Side-chain swaps in a minibinder against a bacterial SDR oxidoreductase

A phenylalanine on a helix of the target, a bacterial SDR family NAD(P)-dependent oxidoreductase, lies beneath the sheet of a 66-residue minibinder. Beside it, a binder strand pairs with the target's first strand, and a binder helix covers a largely hydrophobic groove. Every structure and effect described here is computed, and none is measured.

Target: MLINNAGITGARGSIHKVDIAEARKLLDVNFFGVWHGCAVFSARMIEQGTQAAIYNLGSENSLFVAVPKSVAYVASKHAVFGLSESLRNDLPDFIHVGTIFPGYVDTPLTAQAEGGMNADDFAEIVKRQVKNGETYNSLP

Starting binder: SEVGRDGNVVYLRDEDGNEIAVNAGIPDPSQADETLKVLEALAEVYDVSEELVELLKEAIREFFSQ

Computed backbone of the complex, before any changes:
């Protein structure tokens, strides 16, 4: 099982004012960090040939724009979703690929900002979605 | 069992070839609590032994201590 919980925020501001080096670094962590993990461990899963799973921790920003002035962050989360969907199509059926969207699981007051949800609540949402098959991208 | 690291991915492989890997991104101590709790939650769903989970959690804590 591979768990991709890599993610930073940053590179905030209007697109013409953001330092592109910060935006590149954010993509290196949020997108290419996930790519690296998937590439290395999917190869191991294919060689082993037994039941396996990849879980990518997403957010509402994987499908929508849920935070203002965070172009690089929003773009990185959409890219992780695209990567997850491509892998789900391309990898062998014994490798499950799921994306978890904590913002689609109701909490007492749904906190969509990553800094606004404590780790216990976040982990419980993840557990419930995986256990119940409620991942948004667990569809065939 | 073997504990290892590939870039920012910390992993454990048992004697049967079962592998659990956690991609933490960067060594950022503020991310440690969430990452460890997500590991515990998913390990529970897949009935991963507590002994293996604790070995992997120790390796992840070391990763975040950089």
């Amino acid at each position: 099982m591979l768990i991709n919980n890599a993610g930073i925020t940053g590179a905030r501001g209007s697109i013409h004012k953001v330092d592109i080096a910060e935006a590149r670094k954010l993509l290196d962590v949020n997108f290419f960090g996930v790519w690296h993990g998937c590439a290395v461990f999917s190869a191991r899963m294919i060689e082993q040939g037994t039941q396996a799973a990849i879980y990518n921790l997403g957010s509402e920003n994987s499908l929508f724009v849920a935070v203002p002035k965070s172009v690089a962050y929003v773009a990185s989360k959409h890219a992780v979703f695209g990567l997850s969907e491509s892998l789900r199509n391309d990898l062998p059926d014994f490798i499950h690929v799921g994306t978890i969207f904590p913002g689609y699981v109701d909490t007492p007051l749904t906190a969509q900002a990553e800094g606004g949800m404590n780790a216990d609540d976040f982990a419980e949402i993840v557990k419930r979605q995986v256990k119940n098959g409620e991942t948004y991208n667990s569809l065939p | 069992s073997e504990v290892g690291r590939d870039g920012n991915v910390v992993y454990l492989r048992d004697e049967d070839g079962n592998e659990i890997a956690v991609n933490a991104g960067i060594p950022d101590p503020s991310q440690a609590d969430e990452t460890l709790k997500v590991l515990e939650a998913l390990a529970e769903v897949y009935d991963v032994s507590e002994e293996l989970v604790e070995l992997l959690k120790e390796a992840i804590r070391e990763f975040f201590s950089q």

Each variant carries two swaps in the binder and is compared with the incumbent, the best design so far.

The first variant combines E2K and Q31R. E2 has no steady target contact, and Q31, on the binder helix, grazes target G7. The pair is predicted to improve binding and becomes the incumbent. K2 stays out of the interface, while R31 hydrogen-bonds to the backbone of target N5 and G7. Arginine's reach and hydrogen-bond donors plausibly suit this loop, although neither swap is tested alone.

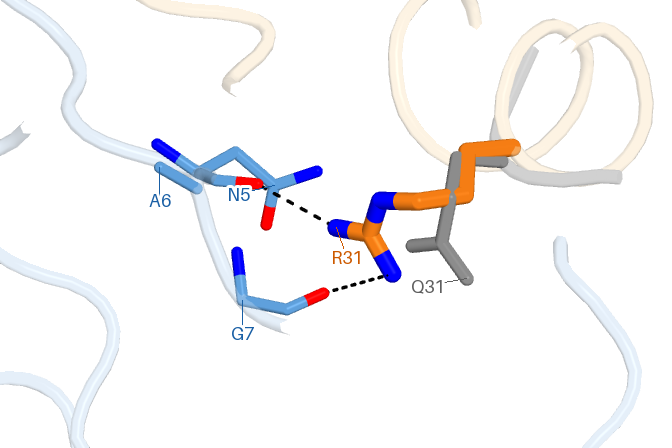
Q31R beside target N5, A6 and G7, with the old side chain gray, the new one orange and target residues blue. Each close-up shows one of several predicted models, with close polar atoms joined by dashes; a bond that most other predictions lack is treated as absent in the text.

D6H and E44D come next. D6, on the first strand, hydrogen-bonds to target H36 and touches V40; helix residue E44 forms a salt bridge with target K127. The pair is predicted to be neutral, and the incumbent stays. H6 trades the hydrogen bond for contact with target F41, D44 keeps the bridge, and binder R13 gains a bond to target Q48. Losses and gains may cancel.

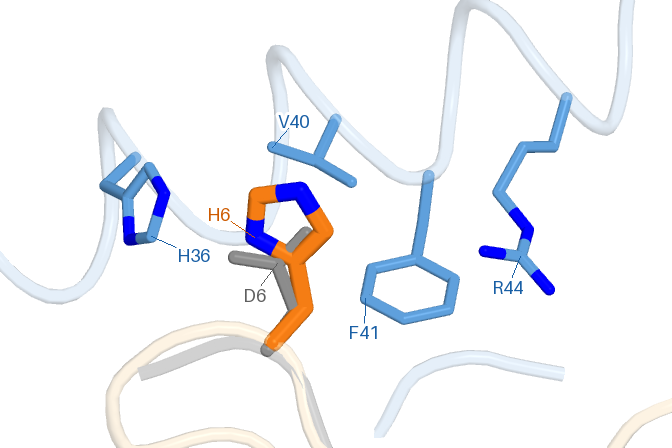
D6H with target H36, V40, F41 and R44.

G25Y alters a loop glycine that skims target A6, while R31Q replaces the arginine bonded to the target loop. This variant is predicted to bind far more weakly. Y25 takes over binder I26's contacts with target I8 and V29, Q31 lacks the backbone bonds, and binder E34 loses a bond to target N5. Lost polar anchoring and crowding by tyrosine could both contribute.

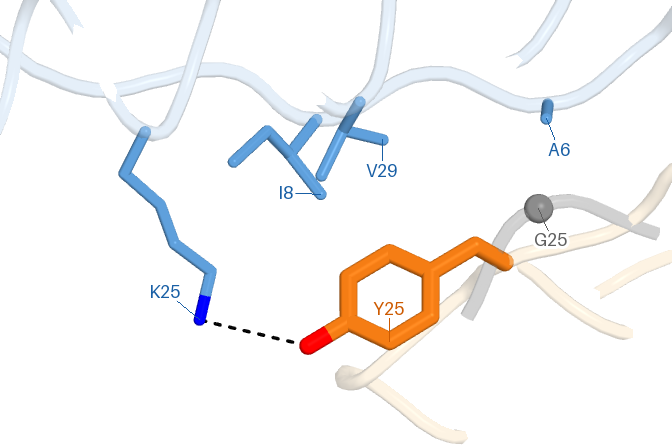
G25Y with target A6, I8, K25 and V29.

I20F and A21L fall on the pairing strand. I20 brushes target M1; A21 shares backbone hydrogen bonds with target M1 and I3 and nestles against L2 and F41. The swaps are expected to hurt greatly, and no reliable complex emerges. Leucine may be too large for the space between the paired strands and target F41, though F20 could share the blame.

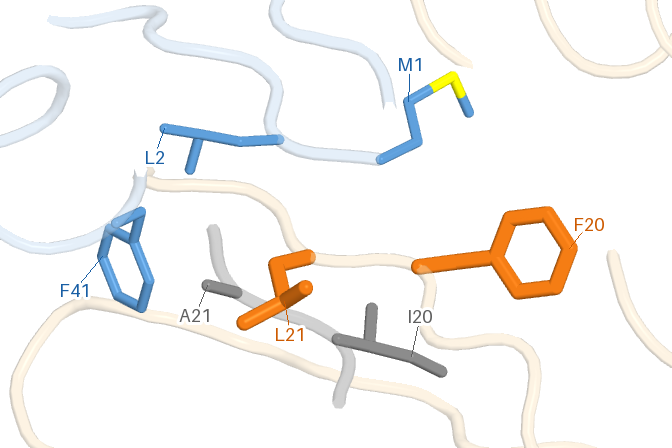
A21L and I20F with target M1, L2 and F41.

A21E changes the same alanine, alongside G17N at a glycine whose backbone bonds to target Q48. The pair is predicted to be strongly deleterious. The binder's placement is uncertain, but glutamate would bring both bulk and charge into a snug nonpolar spot. The effect of N17 cannot be separated out.

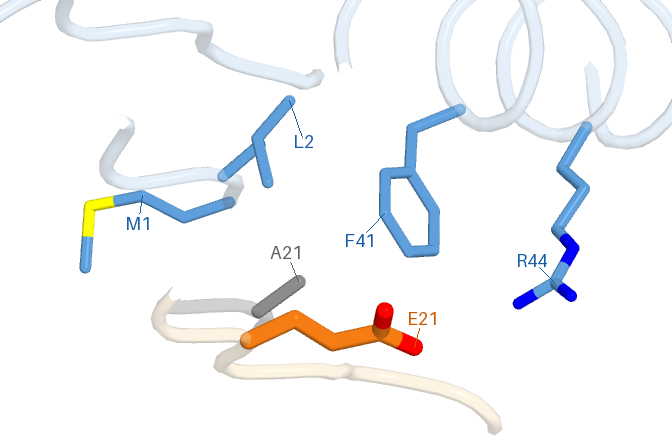
A21E with target M1, L2, F41 and R44.

On the helix, V38K and L42A replace residues touching target F122 and target M1, I3, V126 and V130, respectively. The variant is predicted to impair binding severely and yields no trustworthy arrangement. Adding charge while removing hydrophobic bulk probably undermines the fit in the groove.

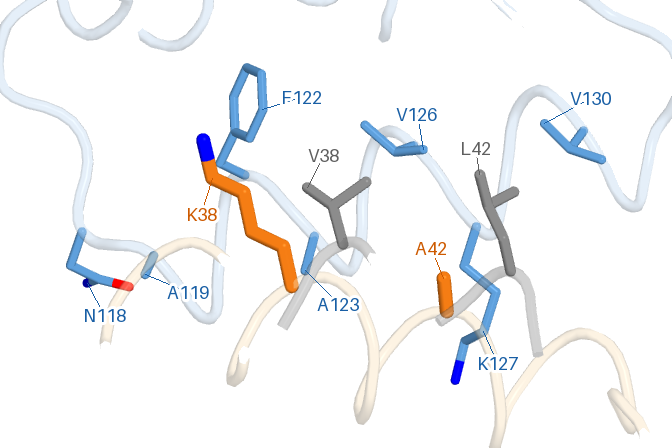
V38K and L42A, laid onto the incumbent's pose, with target N118, A119, F122, A123, V126, K127 and V130.

D6Y revisits the aspartate by target H36 and V40, and E34D shortens a helix residue that bonds to target N5 and rests on F122. Together they are predicted to be harmful. Y6 keeps only the V40 contact, D34 hardly reaches its partners, and binder R31 loses its bond to target G7. These losses apparently outweigh new hydrophobic contacts farther along the helix.

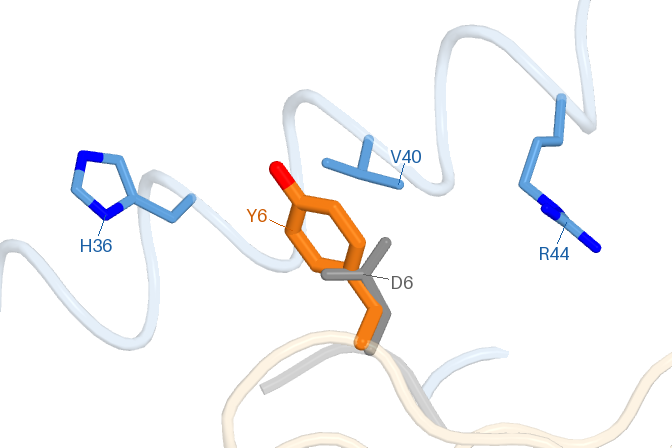
D6Y with target H36, V40 and R44.

Y11W enlarges a second-strand residue lying on target F41 and R44, and L42F enlarges the leucine in the groove. The variant is predicted to bind more tightly and becomes the incumbent. W11 stays on target F41, while F42 keeps leucine's partners and adds target Y55 and I100. Binder D6 exchanges its bond to target H36 for a salt bridge with R44. Better filling of the groove is a likely reason, though W11 may contribute.

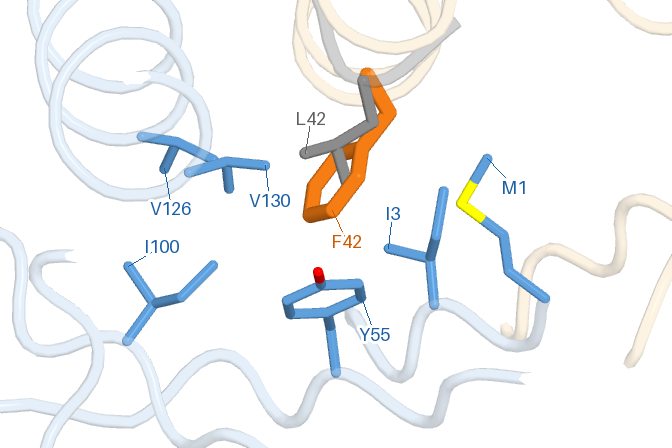
L42F with target M1, I3, Y55, I100, V126 and V130.

I26S replaces a loop residue resting on target I8 and V29, and T35V removes a helix hydroxyl bonded to target N5. The pair is expected to help and is carried forward. Both new residues make only glancing contact, while binder D6 regains its bond to target H36. The local contacts do not explain the gain.

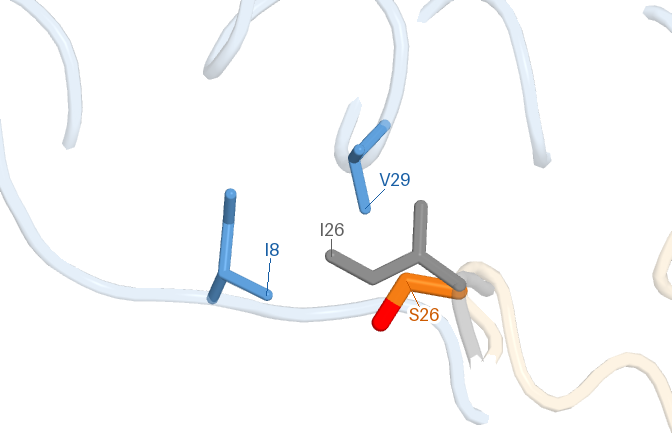
I26S with target I8 and V29.

V22M, on the pairing strand, and V35S change valines that lightly touch target I3 and N5, respectively. The variant is predicted to bind more weakly. M22 sits more fully against I3, S35 remains marginal, and binder D6 loses its bond to target H36. The added contact evidently does not ensure a gain, and the cause of the decline is unclear.

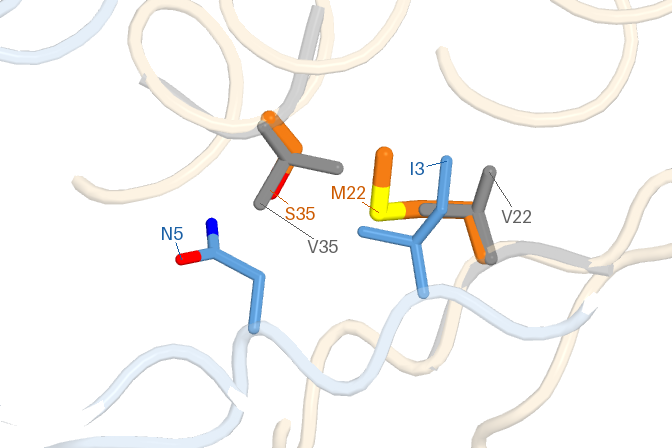
V22M and V35S with target I3 and N5.

E19Q neutralizes a pairing-strand residue that bonds to the backbone of target M1, touches F41 and bridges to R44. It comes with F42W, at the phenylalanine contacting target I3, Y55, I100, V126 and V130. The pair is predicted to be very harmful. Q19 keeps only the backbone pairing, and W42 gains target M1 but leaves I100 and V126. The missing salt bridge and an ill-fitting ring are both plausible causes.

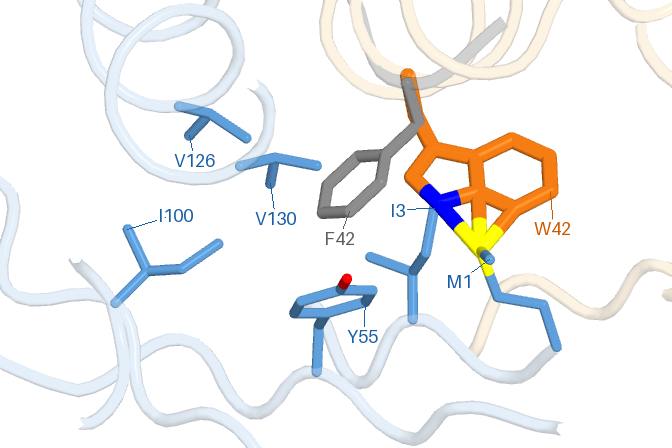
F42W with target M1, I3, Y55, I100, V126 and V130.

R31M and E44A remove the helix side chains that bond to the target's N5 and G7 backbone and bridge to its K127. They are predicted to impair binding. Both replacements merely skim their partners, and binder D6 loses target H36 and V40. Neither nonpolar side chain can supply the lost polar interactions, which may explain the decline.

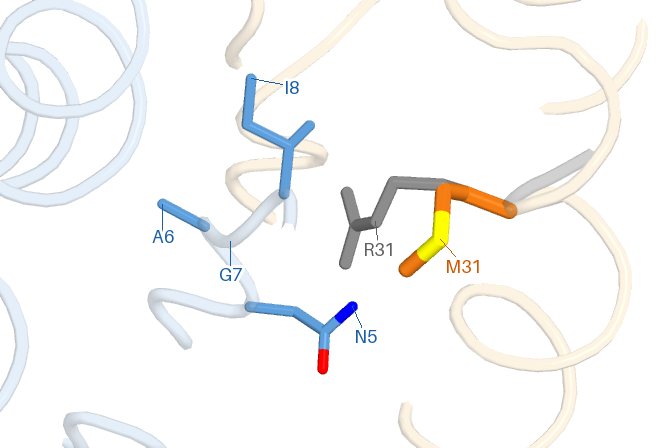
R31M with target N5, A6, G7 and I8.

F42E and E44V change the groove phenylalanine and the partner of target K127. The variant is predicted to bind much more weakly, with no dependable docking. A carboxylate would be costly to bury in the groove, and valine cannot form the salt bridge.

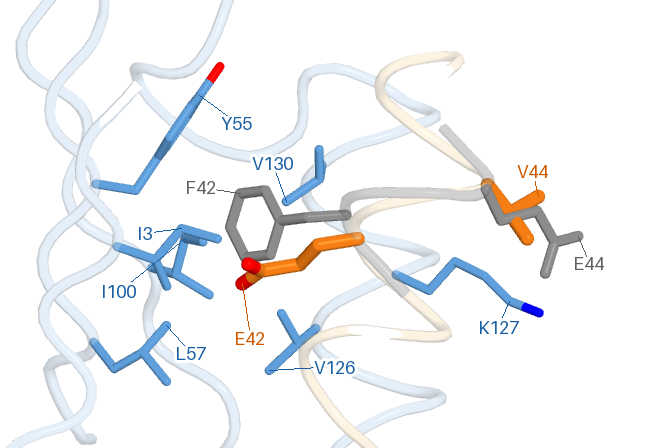
F42E and E44V, laid onto the incumbent's pose, with target I3, Y55, L57, I100, V126, K127 and V130.

V9K replaces a second-strand valine on target F41, and E34H the glutamate on target F122. The pair is expected to hurt. Both contacts persist, K9 adds hydrogen bonds to target H36 and the G33 backbone, and H34 adds one to target N5. Binder D6, however, loses target H36 and V40, so lysine may simply displace an existing partner.

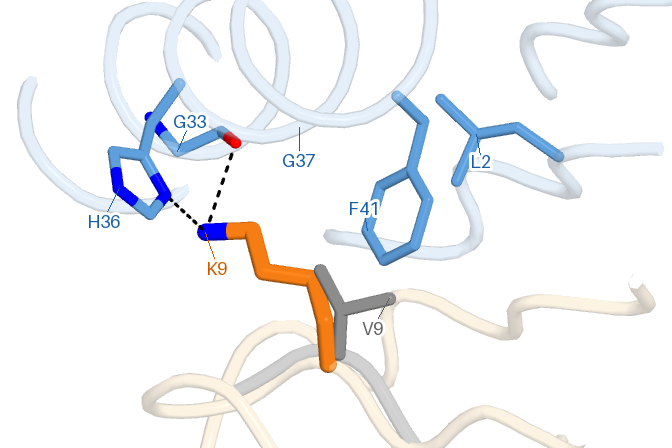
V9K with target L2, G33, H36, G37 and F41.

E19K reverses the charge facing target R44, and F42S shrinks the groove residue. The combination is predicted to be highly deleterious, and the complex cannot be modelled reliably. Lysine would likely repel the arginine, and serine would leave the groove underfilled.

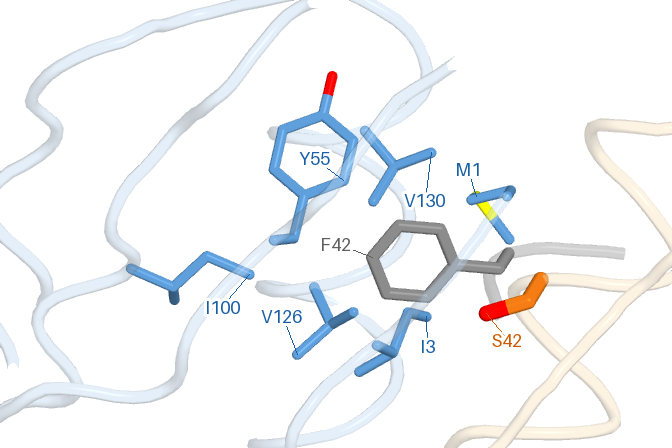
F42S with target M1, I3, Y55, I100, V126 and V130.

V38K, at a valine now touching target L57 and F122, is combined with F42W in the groove. The swaps are expected to hurt substantially. K38 keeps target F122 and bonds to N5 but loses L57, while W42 retains all of phenylalanine's partners. Partial burial of the lysine may be the cost, though tryptophan's bulk cannot be excluded.

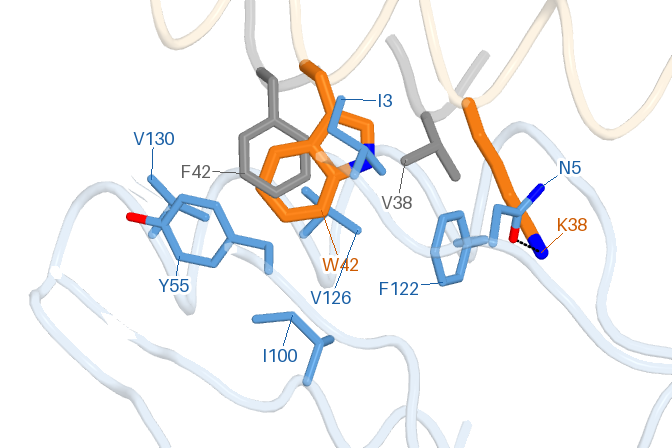
F42W and V38K with target I3, N5, Y55, I100, F122, V126 and V130.

The best design overall carries E2K, Y11W, I26S, Q31R, T35V and L42F. It is predicted to bind far more tightly than the starting design, and its interface is modelled with confidence.

Final binder: SKVGRDGNVVWLRDEDGNEIAVNAGSPDPSRADEVLKVLEAFAEVYDVSEELVELLKEAIREFFSQ

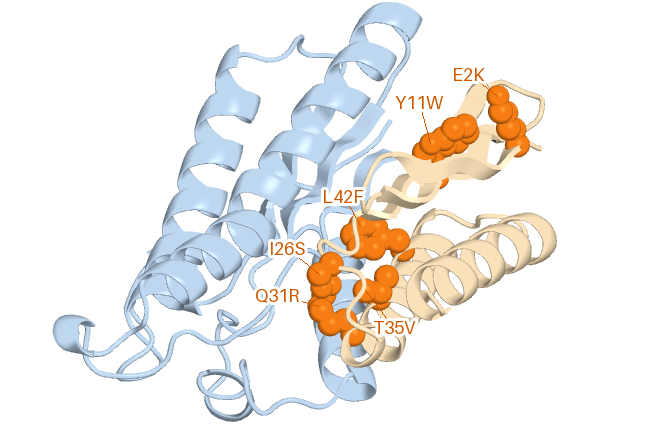
The final complex, with the target pale blue, the binder pale orange and side chains that differ from the start as orange spheres.

For this target, the predictions favor a binder strand whose E19, A21 and N23 pair with the target backbone from M1 to A6. Position 21 appears to need a small side chain, and position 19 an acid facing target R44. Binder V9 and an aromatic residue at 11 cover target F41, with D6 beside target H36 and R44.

On the binder helix, the predictions favor phenylalanine at 42 in the groove and valine at 38, flanked by V45 and Y46. Polar anchors border them: R31 at the target loop backbone, K37 at target D120 and an acid at 44 facing target K127. Positions 26 and 35 need little direct contact. The changes to avoid, each seen only alongside another swap, are larger residues at 21, lysine at 38, loss of the acid at 19 or the arginine at 31, and small, charged or tryptophan side chains at 42.